A lone tyrosine stands out among the small, nonpolar and charged side chains of this site, which is formed mostly by strands of a bacterial DUF4911 domain-containing protein. The binder is a nanobody. All structures and binding outcomes here are computed predictions, and none comes from an experiment.

Target sequence: MSIMRSDVLYLRLARAEVAFFRFLLEACDGLAMFTSLGADQAGREVLCLRFAPGARAEVLRMLDGCAPNCTPKVLA

Starting nanobody: QVQLVESGGALVQPGGSLRLSCAASGFTFSDYLMRWYRQAPGKEREWVAAIVIPINVKTYEDSVKGRFTISRDDARNTVYLQMNSLKPEDTAVYYCAAVNVSHVSENYGEEDFDHWGQGTQVTVSS

Structure prediction before any mutation:
Amino acid sequence: MSIMRSDVLYLRLARAEVAFFRFLLEACDGLAMFTSLGADQAGREVLCLRFAPGARAEVLRMLDGCAPNCTPKVLA
Amino acid sequence: QVQLVESGGALVQPGGSLRLSCAASGFTFSDYLMRWYRQAPGKEREWVAAIVIPINVKTYEDSVKGRFTISRDDARNTVYLQMNSLKPEDTAVYYCAAVNVSHVSENYGEEDFDHWGQGTQVTVSS
Repeated sequence: MSIMRSDVLYLRLARAEVAFFRFLLEACDGLAMFTSLGADQAGREVLCLRFAPGARAEVLRMLDGCAPNCTPKVLA
Repeated sequence: QVQLVESGGALVQPGGSLRLSCAASGFTFSDYLMRWYRQAPGKEREWVAAIVIPINVKTYEDSVKGRFTISRDDARNTVYLQMNSLKPEDTAVYYCAAVNVSHVSENYGEEDFDHWGQGTQVTVSS
């Protein structure tokens, strides 16, 4: 598998939105989990989102549906 | 058989600049997350900056934001730490460390890193 693994996505979002995003994932019954990698120079949090290899499409749909409470940007 | 070798540590005056290098061998960068750590005498080791190589994403500890920049040179298989506006409190041994992104745990910390360099001394003093 290349560096673009099917079981990982990297996200950037406002630090204030991280608590909501964690709550959202907890409500998704084990769909995915994340680890914070720290913040960029602008202070925005970067997350490593992990999920089962077959769940990528469902995860992407969940991310598309996060508005208005958070707007994660998929970095890869 | 990954090897990390830091270089570039020196004595510099406050307000000065220095660039550290971490030359890697034995692996291709593309799957790795790399961090710079530092340890001052009598203190715990602390992270400084990180780069997620596959996507060129860079993160920083709050005390160095705006002063330090992590970067890479793929042709030389090397990661750099550019340190500007140096202060006496930046005095430390600086280490680079590497972990395959697939090995990063939920608790992501220095325990996750599989490979460490031997360190390079930075001293900020007049």

Numbering runs sequentially along each chain, not by an antibody scheme. The tyrosine is target Y10, and the nanobody's CDR2 meets it with V52 and I55. Further along that loop, V57 rests against target V46 and L75, while T59 covers the target stretch from L37 to A39. Target L37 also touches L33 of CDR1 and Y108 of CDR3, and the CDR3 backbone hydrogen-bonds to target T35 and R50. Every mutation is made in the nanobody, on the current lead, which at first is this starting design.

S102I, in CDR3, is predicted to be harmless. The serine only grazes target R5 and R50, whereas isoleucine lies against R5 and bonds to R50 through its backbone. Binder E106 also gains a backbone hydrogen bond to target T35, but these additions bring no clear advantage and the current lead stays.

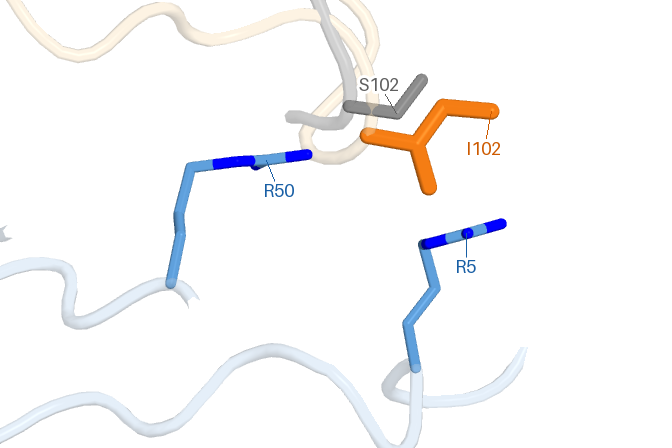
S102I beside target R5 and R50, with the old side chain gray, the new one orange and target residues blue. Each close-up shows one of several predicted models, with close polar atoms joined by dashes; the text follows the consensus of the predictions, so the two can differ.

With V57I, in CDR2, predicted binding is about the same. Isoleucine touches target V46 and L75 just as valine does, so the extra carbon finds no new partner.

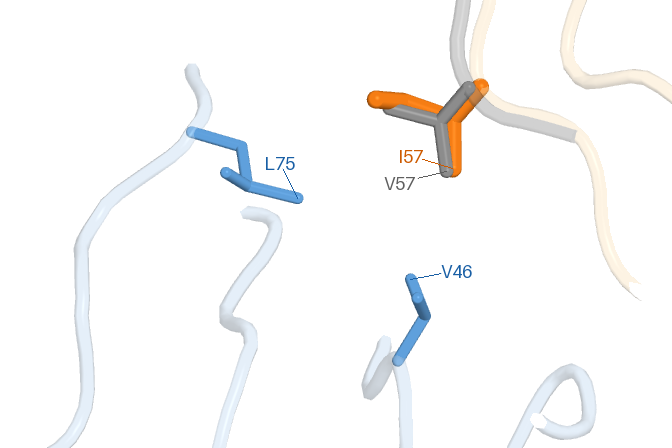
V57I with target V46 and L75.

The CDR1 mutation D31E is level with the current lead by the score. Aspartate brushes target I3, and glutamate makes no lasting contact. The bond from binder E106 to target T35 appears again, still without evident benefit.

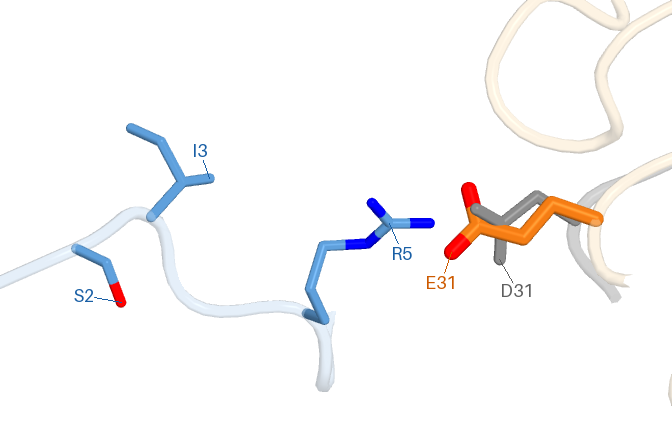
D31E near target S2, I3 and R5.

V57E gives a comparable predicted binder. Glutamate keeps the contacts with target V46 and L75 and forms a salt bridge with R12, but it also comes close to the target's acidic D40. Attraction and repulsion may roughly cancel.

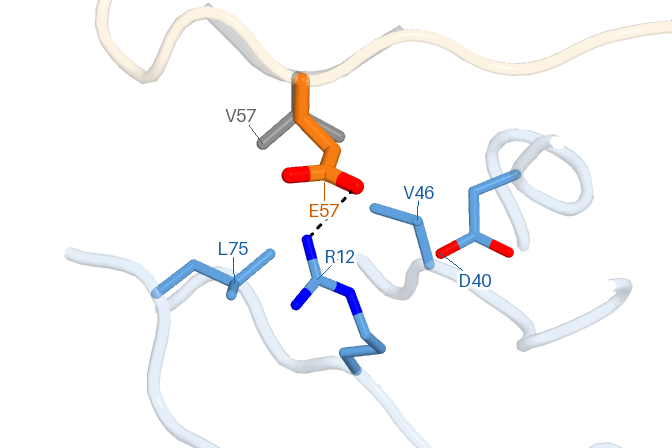
V57E among target R12, D40, V46 and L75.

S30D, in CDR1, makes little difference by the score. Neither residue engages the target steadily. In CDR3, one backbone hydrogen bond is gained, from E106 to target T35, while that from V101 to target R50 is lost.

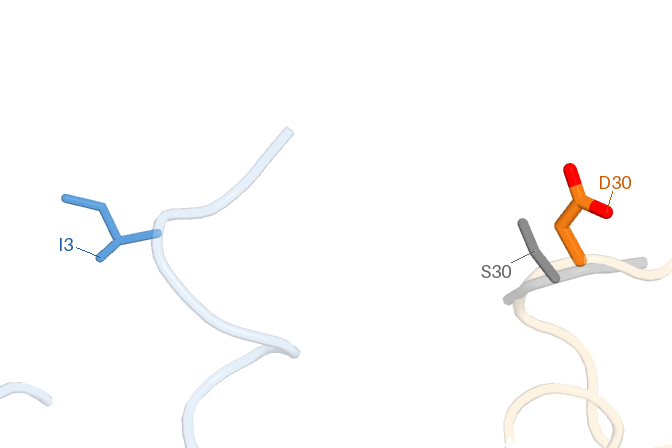
S30D with target I3.

The candidate I55V/Y108N is predicted to bind more weakly. In the current lead, I55 contacts target Y10 and A76, and Y108 lies over target T35 and L37. With both shortened, the nanobody cannot be placed reliably on the target. Lost nonpolar surface is a plausible cause, though this pair cannot tell us how much each mutation matters.

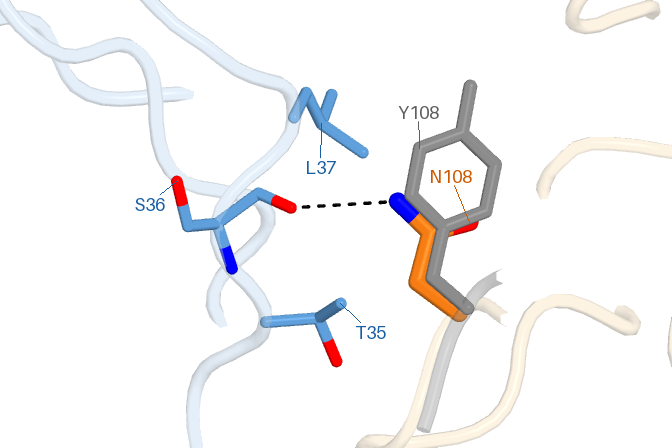
Y108N with target T35, S36 and L37.

P54V leaves predicted binding essentially unchanged. This CDR2 proline has no persistent target contact at this stage, and valine only just reaches target M4, apparently too lightly to count.

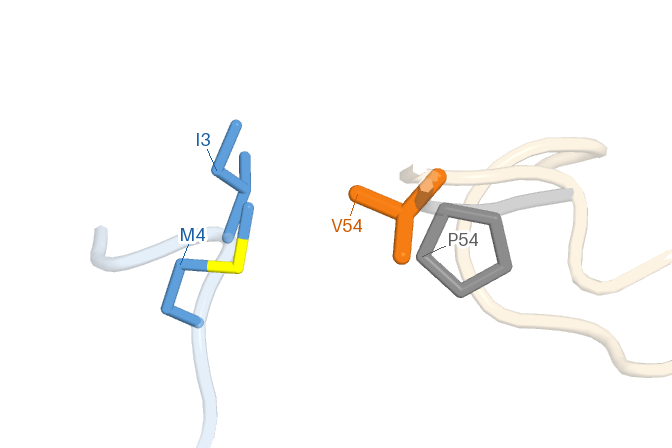
P54V near target I3 and M4.

Y108S alone makes a poorer predicted binder. The ring that covers target T35 and L37 is gone, and no dependable bound arrangement emerges. Serine still offers a hydroxyl, so the tyrosine's value probably lies in its reach and broad aromatic face.

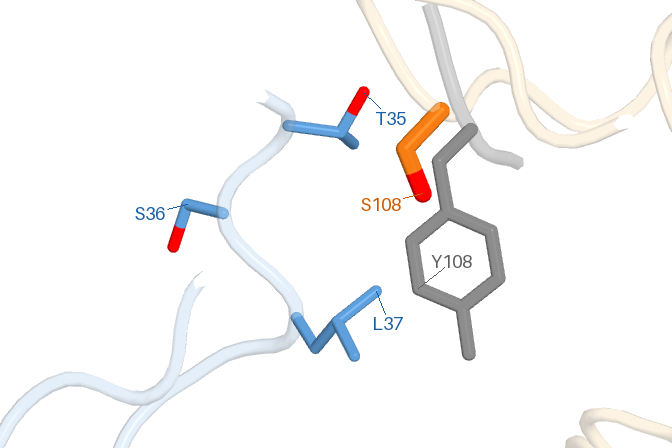
Y108S with target T35, S36 and L37.

By the score, L33I in CDR1 is neutral. Both isomers lean on target L37, which suggests that this contact tolerates a change in branching.

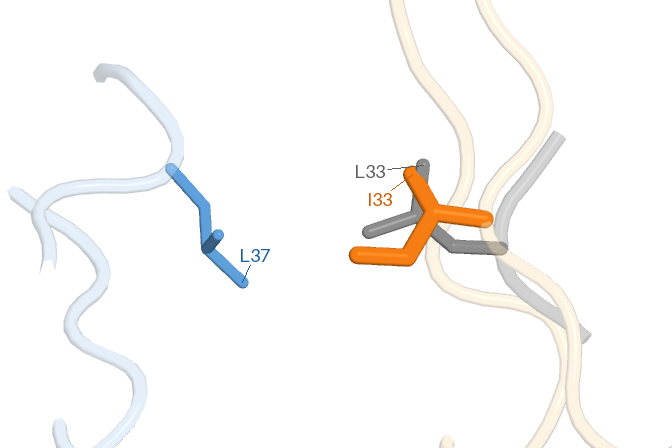
L33I beside target L37.

T59I/Y108S is inferior by the score. Binder T59 normally hydrogen-bonds to the backbone of target L37 and touches L37, G38, A39 and V46. Isoleucine lacks the hydroxyl, but the modelled complex is too uncertain to show what follows. Since Y108S is unfavorable by itself, T59I cannot be judged separately. The starting design remains the current lead.

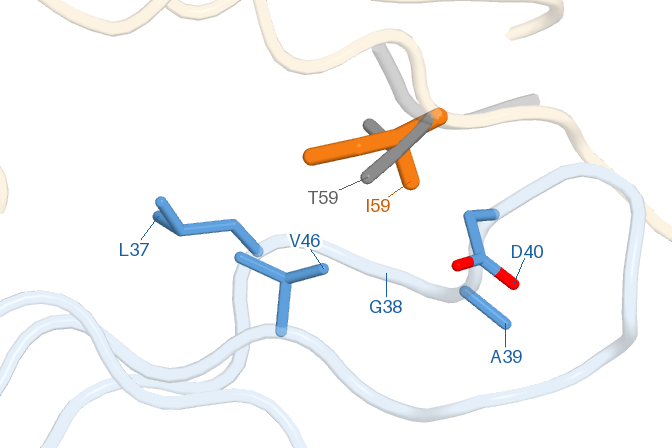
T59I with target L37 through D40 and V46.

V57F is predicted to bind far more tightly. Where valine contacts target V46 and L75, phenylalanine keeps V46 and spreads across L37, G38, A39 and D40. The nanobody shifts, bringing its V52 onto target L37 and its P54 onto target Y10. In exchange, binder L33 draws away from target L37, and T59 loses its hydrogen bond and its contact with target G38. Glycine and alanine leave the backbone accessible, and a flat ring can probably cover that surface as valine, isoleucine and glutamate cannot. This candidate becomes the current lead.

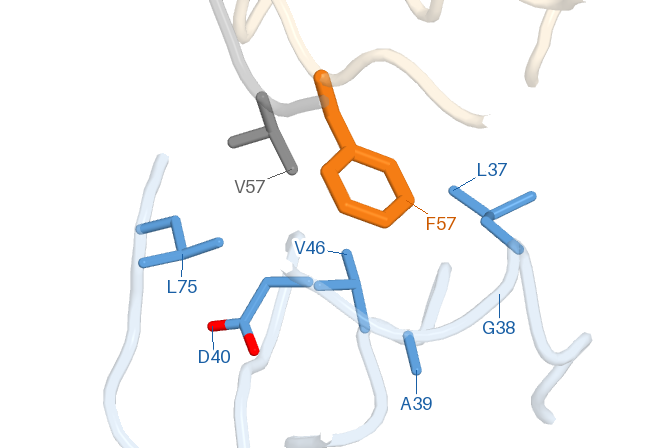
V57F with target L37 through D40, V46 and L75.

I55M yields a much poorer predicted binder. In the shifted complex, isoleucine sits against target Y10 and L75, whereas the methionine variant has no trustworthy placement. Both residues are nonpolar, so the compact, branched shape of isoleucine may be what matters.

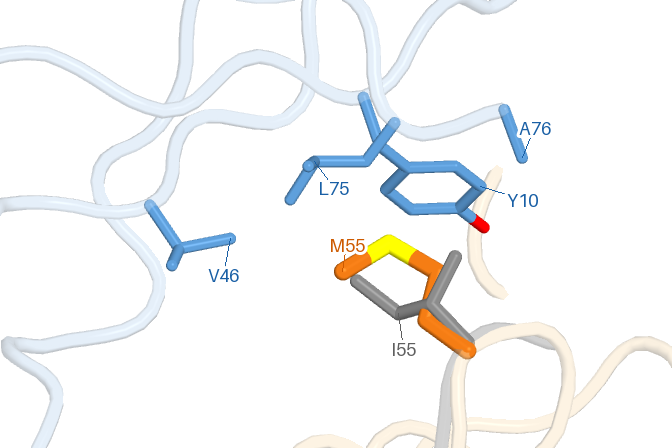
I55M with target Y10, V46, L75 and A76.

In CDR3, V104L is predicted to be helpful. Both residues touch target T35 and bond to R50 through the backbone, while binder V101 loses its packing against target Y10. Leucine may fit the strand surface better, but the contacts do not explain the gain. V104L joins V57F in the current lead.

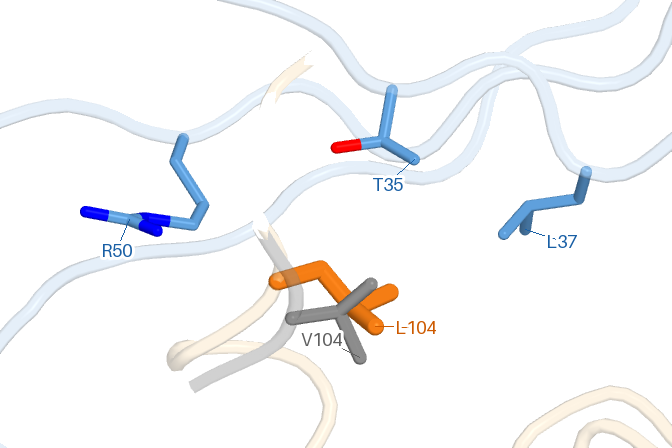
V104L with target T35, L37 and R50.

The CDR3 pair H103M/E106Y is predicted to be harmful. Methionine gives up the histidine's glancing contact with target R50. Tyrosine replaces a salt bridge to R22, on a target helix, with a hydrogen bond and packing against R22 and F34. Binder V101 regains target Y10, but Y108 comes off target L37. Losing the charge pair or that ring contact could be responsible, and neither mutation is tested alone.

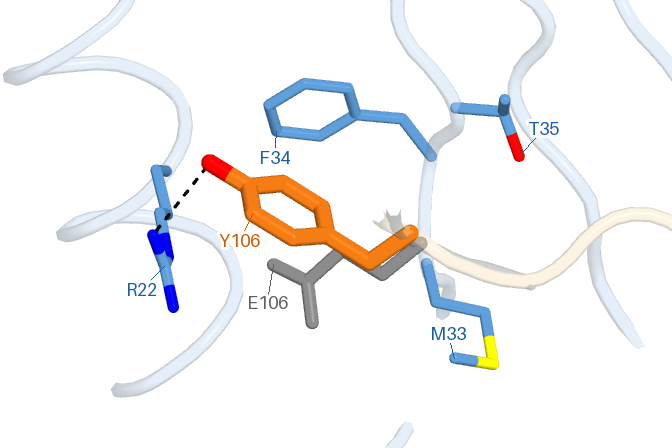
E106Y with target R22, M33, F34 and T35.

S102L is neither superior nor inferior by the score. Leucine trades the serine's backbone hydrogen bond to target R50 for packing against R5, V8 and R50. As with isoleucine earlier, nonpolar bulk here seems to buy nothing, and serine stays.

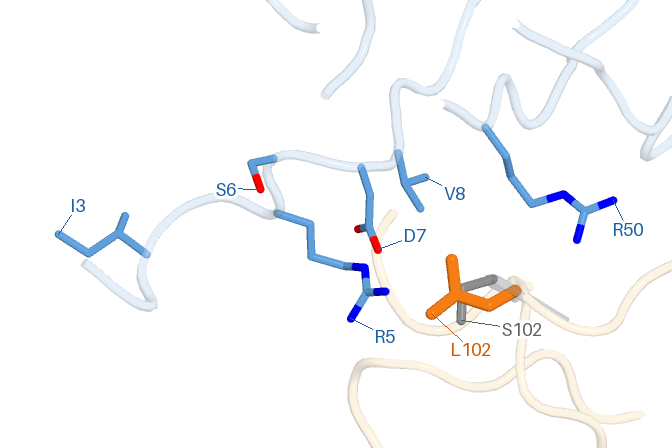
S102L with target R5, D7, V8 and R50.

With L33M, the nanobody is predicted to bind more weakly. Either side chain only skims target L37, and the visible changes lie elsewhere. Binder I55, V101 and L104 gain contacts with target L75, Y10 and T35 respectively, yet Y108 again loses target L37. That recurring loss hints that the tyrosine's position outweighs such gains.

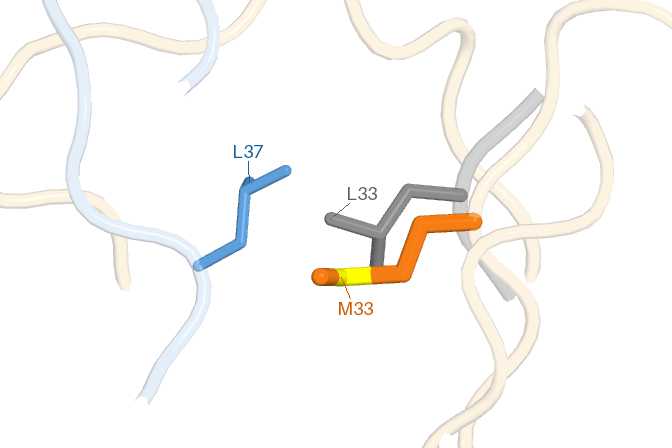
L33M beside target L37.

V101E/S102H is superior by the score. Valine makes only marginal contact with target Y10, C48 and R50, whereas glutamate lies along R5, V8 and Y10, forming a salt bridge with R5 and a hydrogen bond with Y10. Histidine exchanges the backbone bond to target R50 for a hydrogen bond to D7, and rests against D7 and V8. Binder L33, I55 and L104 also settle onto target L37, L75 and C48 respectively. Polar partners seem to suit the charged loop near the target's N terminus, although the credit belongs to the pair. Both mutations enter the current lead.

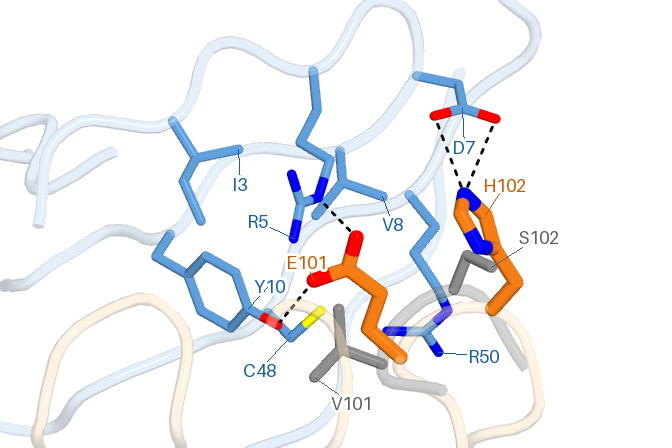
V101E/S102H with target R5, D7, V8, Y10, C48 and R50.

V52F/E106S is predicted to bind far more weakly. Phenylalanine touches the same target Y10 and L37 as valine. Serine hydrogen-bonds to the backbone of target F34, where glutamate by now only grazes R22 and M33 through T35. The nanobody moves, and its S30, L33 and I55 lose their contacts with target R5, L37 and L75 respectively. The larger ring may wedge the surfaces apart, but the serine's share is unknown. Neither mutation is kept.

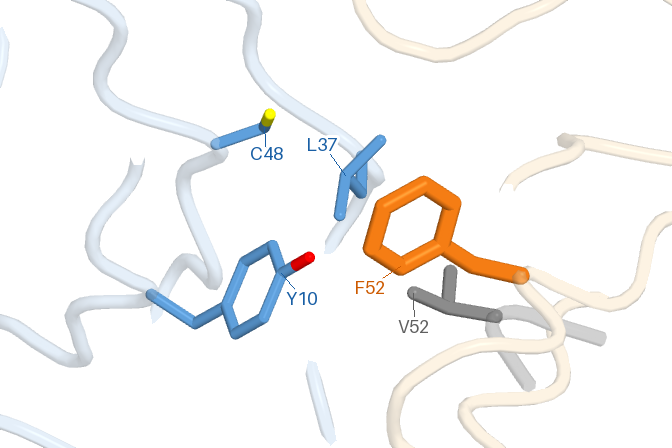
V52F with target Y10, L37 and C48.

The best candidate overall carries V57F/V101E/S102H/V104L. It is a far better predicted binder than the start, and its interface is modelled with confidence.

Final nanobody: QVQLVESGGALVQPGGSLRLSCAASGFTFSDYLMRWYRQAPGKEREWVAAIVIPINFKTYEDSVKGRFTISRDDARNTVYLQMNSLKPEDTAVYYCAAVNEHHLSENYGEEDFDHWGQGTQVTVSS

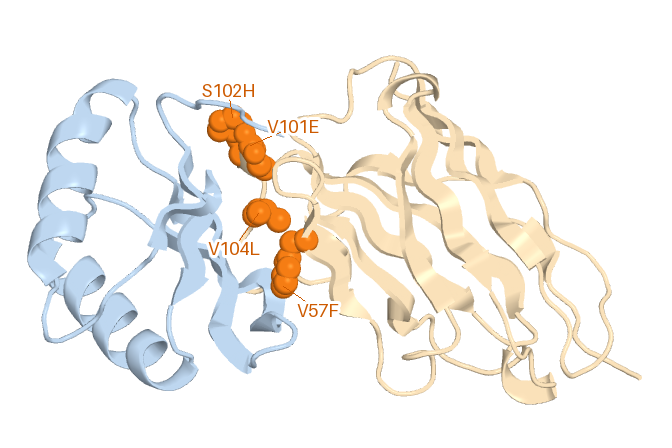
The final complex, with the target pale blue, the nanobody pale orange and the side chains that differ from the start as orange spheres.

For this target, the predictions favor close nonpolar cover of the strands around Y10 and L37. On the binder, that means an aromatic ring at 57 over target L37 through D40, tyrosine at 108 over target T35 and L37, and compact, branched V52 and I55 against target Y10. Leucine is preferred to valine at binder position 104, while the CDR3 backbone bonds to target T35 and R50. Toward the charged loop, the predictions favor binder E101 and H102 together, as polar partners for target R5, Y10 and D7.

They disfavor a small residue at binder position 108, methionine at 33 or 55, and the pairs H103M/E106Y and V52F/E106S. The mutations tried at 30, 31 and 54, like aliphatic bulk at 102, bring no predicted gain. Added contacts alone are a poor guide, particularly when they come at the expense of those on target L37.